# Swapping side chains on a minibinder for an archaeal core-binding domain

The target is a core-binding (CB) domain-containing protein from a Candidatus Bathyarchaeota archaeon.

Target sequence: MGRAKYGYLLQDIDIKRWYENVARGSEVTADVYLRRLGAFCKHFKLKPKRLVALGEDELYNLLLDYVSALERAGRAGSYIESALKAVKSWLAHNGIEIRRRIKIRGARDTPSLTVDQNFRGMIP

Starting binder: GFKSWEDAADFMTRDAEEWEEEGDPQYPRLARLRNNFLDALDAYERAGGGDGELYDRMFDRFEEYMEFRSRNRKRLAAARAARAAQ

Structure prediction before any mutation:
């Protein structure tokens, strides 16, 4: 394990379970997500487990505020998008879904895919 | 997402070659970032693949490449659309 920067987060069994589940799809993605979650939590001075205790409205506002902060800092859209994906992945691991749209300046024009496509995603 | 760092290295190799073939003016900078990542990956592997500091340095080079690429997304998409229309 070569994860120094946010590796301490894996001491929590729930974080480790989330990380290992993401890593089944891609170990690189899991390491990206760990860095993004760590940076998000450091920014707000919150632990990842404290995020799970917040209400949906507060979580949505934190995500909006984080996007604004990253845009002011000049981060690229792909970085900001991966940050949102990582935090949402951790929240989804805990049964929390943020469905409200969050736009990123200079981001792709891909619409939200939260409609019924999940049931009929189908074929290949 | 990449399944392994070798997959990321393969992607960067093909991606930078594509920029070169397209005559992209930012190719020299992208190529430098690719080389920085490949060098850091090699150092990490030569050290046995367990050094946390070398891992973080390799990861930083990977993110520098990907973020630079992302900043060039609109220009890259326009160039590829123009090529496909020929």
């Amino acid at each position: 394990m070569g994860r120094a920067k946010y590796g301490y987060l894996l001491q929590d069994i729930d974080i480790k379970r989330w990380y290992e589940n993401v890593a089944r799809g891609s170990e690189v993605t899991a390491d990206v997500y760990l860095r993004r979650l760590g940076a998000f939590c450091k920014h707000f001075k919150l632990k990842p487990k404290r995020l799970v205790a917040l209400g949906e409205d507060e979580l949505y506002n934190l995500l909006l505020d984080y996007v604004s902060a990253l845009e002011r800092a000049g981060r690229a859209g792909s970085y900001i998008e991966s940050a949102l994906k990582a935090v949402k992945s951790w929240l989804a691991h805990n049964g929390i879904e943020i469905r409200r749209r969050i736009k990123i300046r200079g981001a792709r024009d891909t619409p939200s895919l939260t409609v019924d496509q999940n049931f009929r995603g189908m074929i290949p | 997402g990449f399944k392994s760092w070798e997959d990321a290295a393969d992607f960067m190799t093909r991606d930078a070659e594509e920029w070169e073939e397209e005559g992209d003016p930012q190719y020299p900078r992208l190529a430098r970032l690719r080389n920085n990542f490949l060098d850091a990956l090699d150092a990490y592997e030569r050290a046995g693949g367990g050094d946390g500091e070398l891992y973080d340095r390799m990861f930083d080079r990977f993110e520098e490449y990907m973020e630079f690429r992302s900043r060039n997304r609109k220009r890259l998409a326009a160039a590829r659309a123009a090529r496909a229309a020929q």

Every structure and outcome here comes from computation, not from measurement.

## 1. Positions 2 and 73

The first design changes binder phenylalanine 2 to methionine and arginine 73 to leucine. Predicted binding is about level with the starting binder, which remains the current lead.

In a shifted pose, loop residue Met2 keeps its backbone hydrogen bond to target Ser26 but rests against target Phe119 instead of Val28. On helix 3, Leu73 gives up the arginine's packing against target Arg108. These contacts may be replaceable.

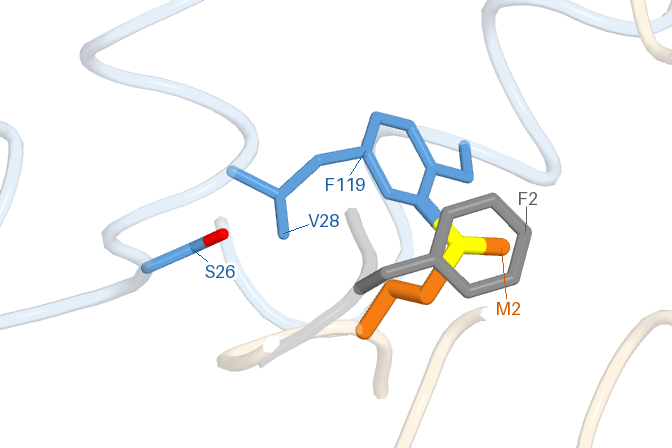
Phenylalanine 2 (gray) to methionine (orange), with target Ser26, Val28 and Phe119 in blue. Dashes in these pictures mark polar contacts in a single prediction; the text goes by what most predictions agree on, which may be fewer bonds.

## 2. Positions 62 and 66

With phenylalanine 62 to leucine and methionine 66 to glutamine, the binder is predicted to bind far less tightly than the current lead.

No reliable pose emerges. On helix 3, Phe62 packs against target Val28, while Met66 only grazes target Ser78. Shrinking one hydrophobic side chain and making another polar may weaken this face, though either swap could be responsible.

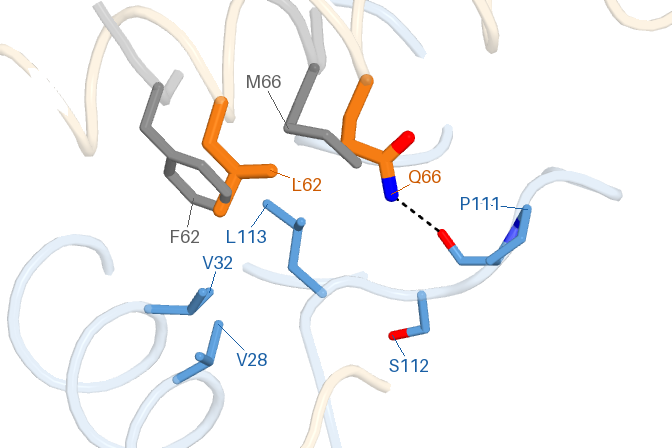
Phenylalanine 62 to leucine and methionine 66 to glutamine, with target Val28, Val32, Pro111, Ser112 and Leu113.

## 3. Positions 59 and 67

Modelled binding with phenylalanine 59 to tryptophan and glutamate 67 to glutamine worsens sharply.

The pose becomes uncertain. On helix 3, Phe59 lies against target Asp31, Val32 and Arg35, and Glu67 forms a salt bridge with target Arg75. Added bulk at the first site or lost charge at the second could explain the drop.

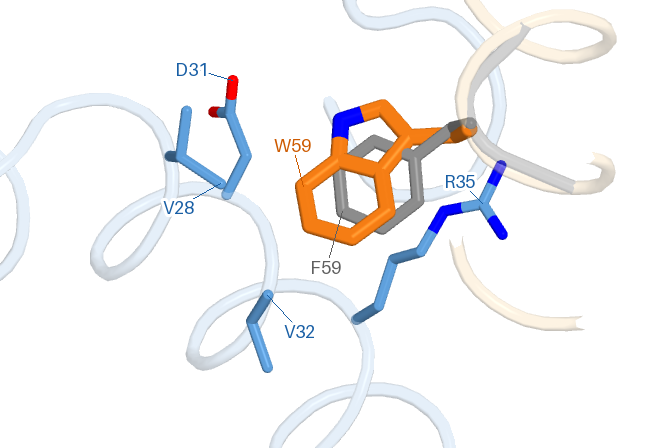
Phenylalanine 59 to tryptophan, overlaid on the earlier pose, with target Val28, Asp31, Val32 and Arg35.

## 4. Position 59

Here is what phenylalanine 59 to tryptophan does alone: it greatly lowers predicted affinity.

Again the binder finds no dependable pose, so this swap is damaging even with Glu67 intact. The larger ring probably cannot fit against the target helix carrying Asp31, Val32 and Arg35.

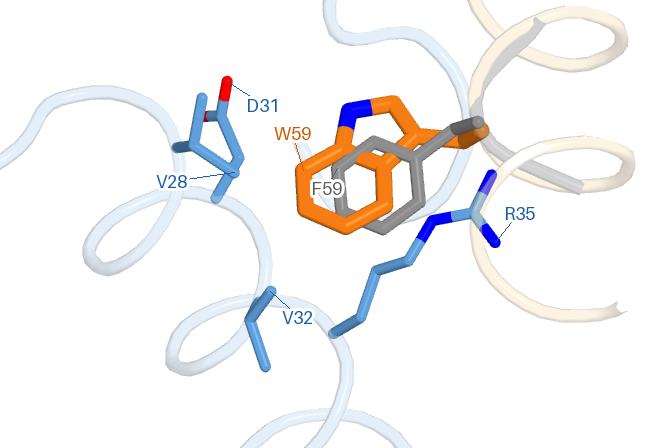
The lone phenylalanine 59 to tryptophan swap, overlaid on the earlier pose, with target Val28, Asp31, Val32 and Arg35.

## 5. Positions 2 and 63

With phenylalanine 2 to leucine and glutamate 63 to glutamine, computed engagement of the target wanes.

Leu2 trades target Val28 for Phe119, as methionine did without a net penalty. Suspicion therefore falls on helix 3, where Glu63 forms salt bridges with target Arg35 and Arg36. Neutral Gln63 manages a hydrogen bond to Arg36 and packing against target Tyr79, but cannot offset the arginines' charge.

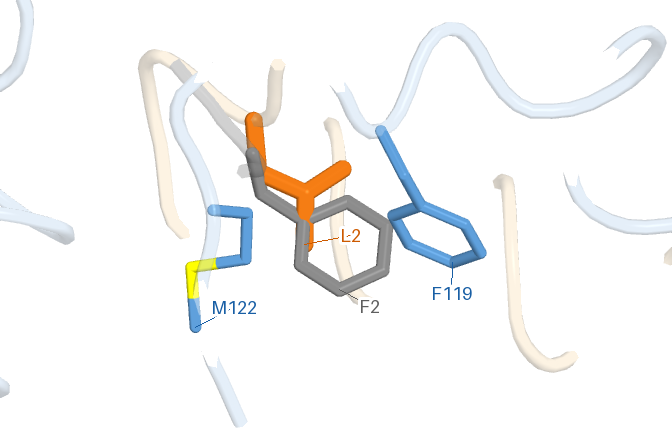
Phenylalanine 2 to leucine, with the old binder overlaid on the new pose and target Phe119 and Met122.

## 6. Position 70

Against the current lead, serine 70 to valine is computed to be strongly negative for binding.

Ser70, on helix 3, hydrogen-bonds to both the backbone and side chain of target Ser78. Valine's branched, nonpolar side chain can do neither, which plausibly explains why no trustworthy pose remains.

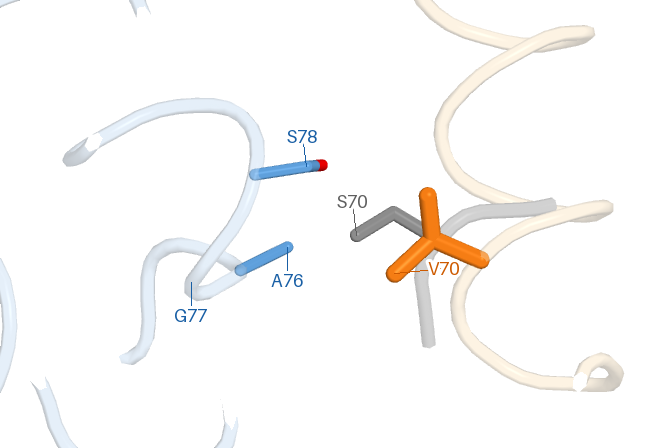
Serine 70 to valine, with target Ala76, Gly77 and Ser78.

## 7. Position 60

The aspartate 60 to tryptophan variant is expected to bind far less tightly than the current lead.

Asp60, also on helix 3, forms a salt bridge with target Arg35, and the variant has no convincing pose. Tryptophan removes the charge and adds bulk, and either could matter.

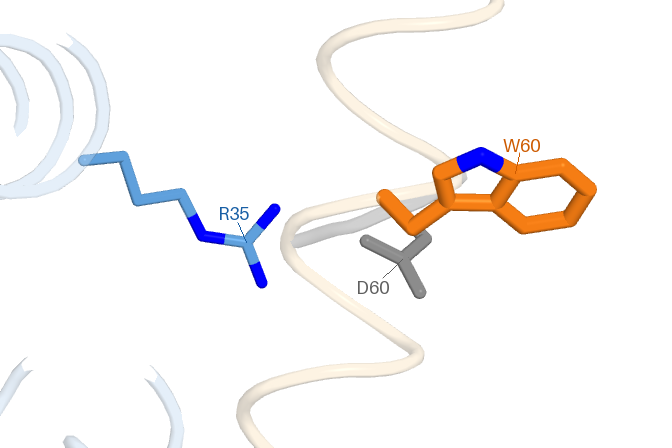
Aspartate 60 to tryptophan, overlaid on the earlier pose, with target Arg35.

## 8. Positions 63 and 70

Predicted binding with glutamate 63 to aspartate and serine 70 to aspartate improves, and this design becomes the current lead.

Asp63 keeps the salt bridge to target Arg36, drops the one to Arg35 and packs against target Tyr79, as binder Glu67 now does too. Asp70 hydrogen-bonds to the backbone of target Gly77 and Ser78. These residues begin a helix, where exposed amide groups typically welcome a carboxylate. That is a plausible benefit, but neither swap is tested alone.

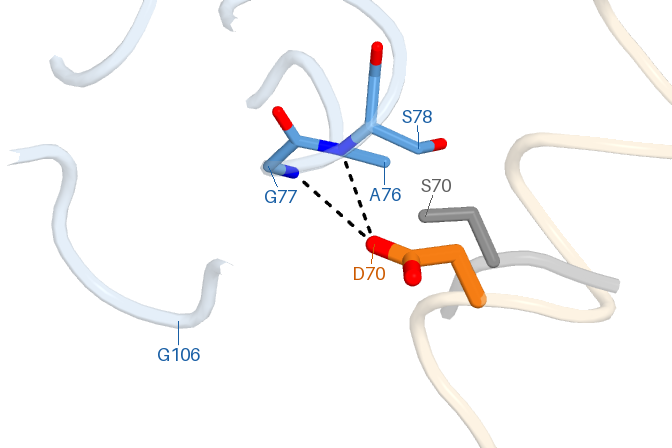
Serine 70 to aspartate, with target Ala76, Gly77, Ser78 and Gly106.

## 9. Position 59

Changing phenylalanine 59 to methionine raises predicted affinity, and the current lead takes on this swap.

Met59 touches the same target residues, Asp31, Val32 and Arg35, while the pose shifts. Together with the tryptophan result, this suggests a tight space that a slim, flexible side chain fills better than a rigid ring.

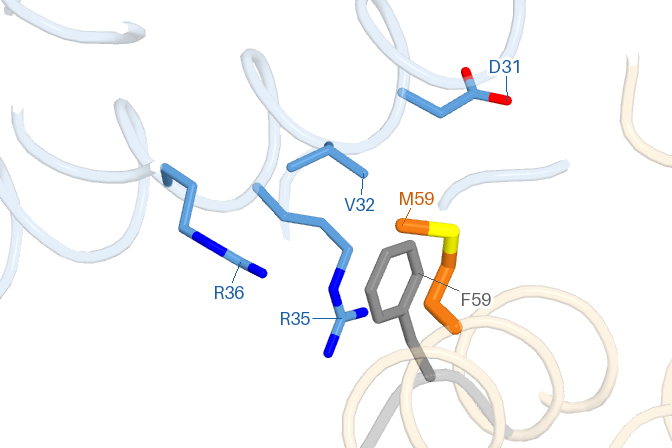
Phenylalanine 59 to methionine, with target Asp31, Val32, Arg35 and Arg36.

## 10. Position 67

With glutamate 67 to methionine, modelled engagement of the target falls steeply.

Met67 still packs against target Ala76 and Tyr79, but loses the salt bridge to Arg75 and a hydrogen bond to the Ala76 backbone. The pose moves, and binder Asp63, Arg71 and Arg73 lose contacts too. Packing alone seems unable to replace the carboxylate's hold on this target loop.

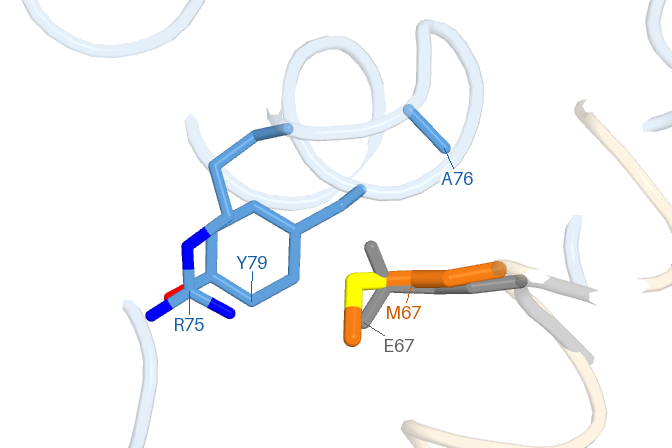
Glutamate 67 to methionine, with target Arg75, Ala76 and Tyr79.

## 11. Positions 22 and 56

The design with glutamate 22 to glutamine and aspartate 56 to tryptophan computes as heavily negative for binding relative to the current lead.

Position 22, on helix 1, makes no lasting target contact either way. On helix 3, Asp56 hydrogen-bonds to the backbone of target Lys5 and forms a salt bridge with target Arg35. Trp56 loses both in a shifted pose, packing against Lys5 and bonding to Arg35 through a backbone hydrogen bond. It is the likelier cause.

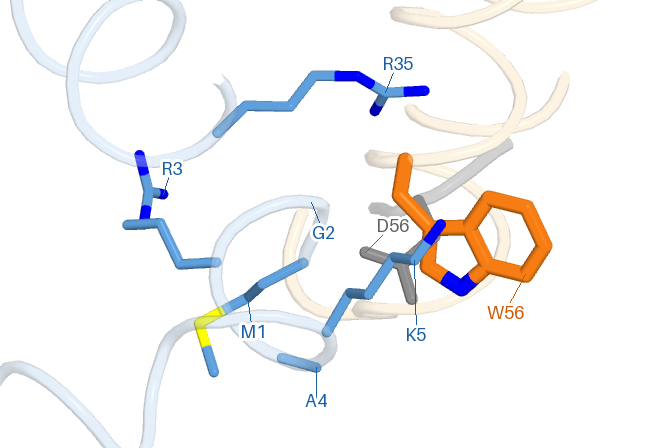
Aspartate 56 to tryptophan, with target Met1, Gly2, Arg3, Ala4, Lys5 and Arg35.

## 12. Positions 4 and 42

With serine 4 to threonine and aspartate 42 to asparagine, the binder is predicted to bind more tightly, making it the current lead.

Loop residue 4 only brushes target Glu27 and Val28 before and after, and residue 42, on helix 2, has no stable target contact. The contacts do not explain this gain.

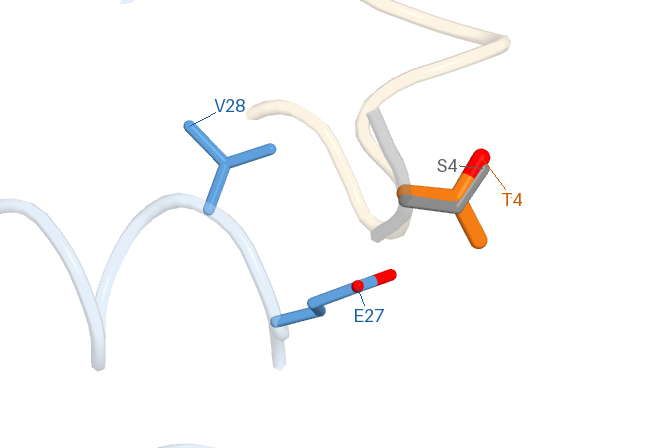
Serine 4 to threonine, with target Glu27 and Val28.

## 13. Position 5

Computed binding with tryptophan 5 to glutamate worsens greatly.

In the current lead, Trp5 on helix 1 packs against target Glu27, Val28 and Asp31 and hydrogen-bonds to Asp31. Glutamate removes that broad surface and brings negative charge toward two acidic residues, which probably explains the lack of a reliable pose.

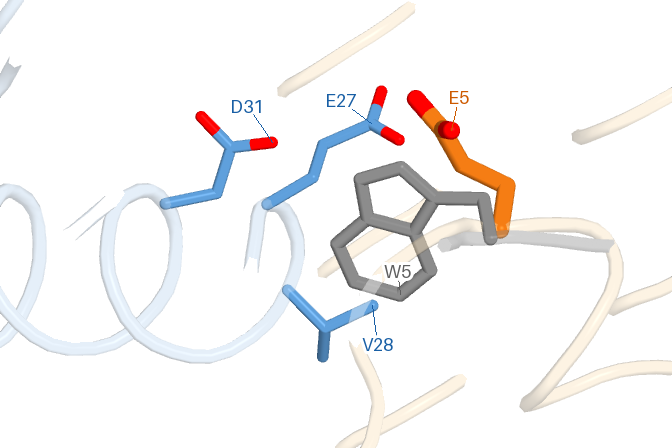
Tryptophan 5 to glutamate, overlaid on the earlier pose, with target Glu27, Val28 and Asp31.

## 14. Positions 52 and 56

Together, glycine 52 to alanine and aspartate 56 to asparagine cut predicted affinity sharply.

On helix 3, Ala52 packs against target Ala4, which glycine only skims. Asn56 keeps packing against target Lys5 but loses the hydrogen bond to its backbone. Binder Trp5 also loses its contacts with target Glu27 and Asp31. Crowding at 52 or lost charge at 56 could be responsible.

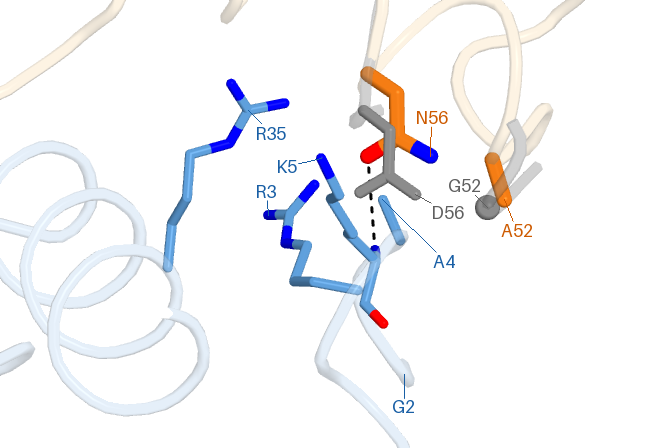
Glycine 52 to alanine and aspartate 56 to asparagine, with target Gly2, Arg3, Ala4, Lys5 and Arg35.

## 15. Positions 2 and 5

With phenylalanine 2 to serine and tryptophan 5 to lysine, predicted engagement of the target fades drastically.

Ser2 loses the contacts with target Ser26 and Val28, and Lys5 makes no lasting contact despite a charge that could complement the acidic patch. As the pose shifts, binder Met59 leaves target Asp31 and Val32. This region appears to need hydrophobic surface more than positive charge.

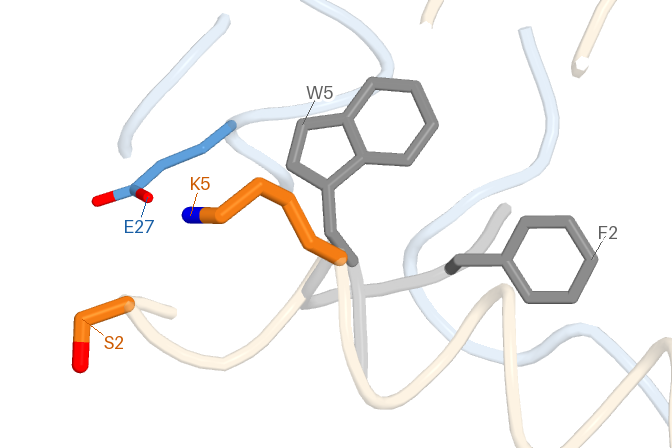
Phenylalanine 2 to serine and tryptophan 5 to lysine, with the old binder overlaid on the new pose and target Glu27.

## 16. Positions 16 and 59

Compared with the current lead, alanine 16 to leucine plus methionine 59 to phenylalanine is computed to be very unfavorable for binding.

Position 16, on helix 1, stays out of steady contact. Phe59 touches the same target residues as methionine, but binder Lys3 and Trp5 lose contact with target Glu27, and Trp5 loses its hydrogen bond to target Asp31. This fits the earlier preference for methionine, although Leu16 may also disturb the binder's fold.

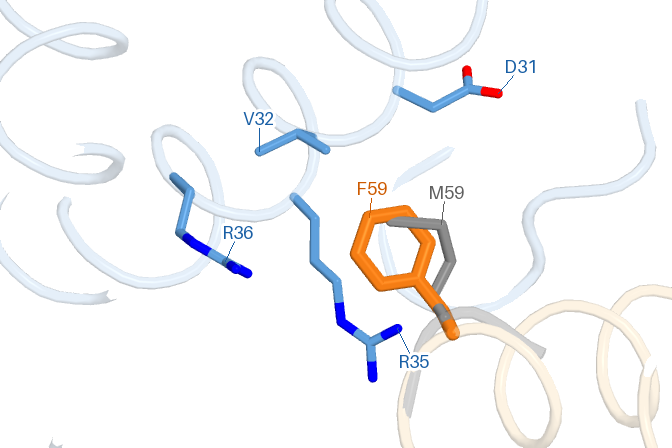
Methionine 59 to phenylalanine, with target Asp31, Val32, Arg35 and Arg36.

## What the target wants

Design 12 is the best overall, with a confidently modelled interface and far better predicted binding than the start. It carries Thr4, Asn42, Met59, Asp63 and Asp70.

Final binder: GFKTWEDAADFMTRDAEEWEEEGDPQYPRLARLRNNFLDALNAYERAGGGDGELYDRMMDRFDEYMEFRDRNRKRLAAARAARAAQ

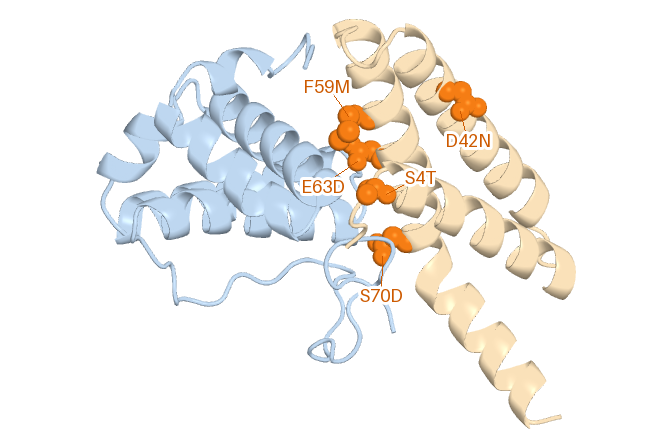
The final complex, with the target pale blue, the binder pale orange and side chains that differ from the start as orange spheres.

The predictions favor hydrophobic contact with the target helix around Val28 and Val32. Binder Trp5 supplies a broad ring and a hydrogen bond to target Asp31, while position 59 does best with flexible methionine. Phe62 and Met66 are worth keeping, though they are only tested together. Position 2 appears to tolerate methionine.

They also favor acidic side chains along helix 3. In the final model, binder Asp60 pairs with target Arg35, Asp63 with Arg35 and Arg36, and Glu67 with Arg75. Binder Asp56 bonds to the backbone of target Lys5, while Asp70 bonds to the backbone of target Gly77 and Ser78 and pairs with Arg108.

The predictions argue against aromatic rings at binder position 59, charged replacements for Trp5, and neutral or bulky residues in place of the acids at 56, 60, 63 and 67. At position 70, they favor a small hydrogen-bonding side chain over a nonpolar one.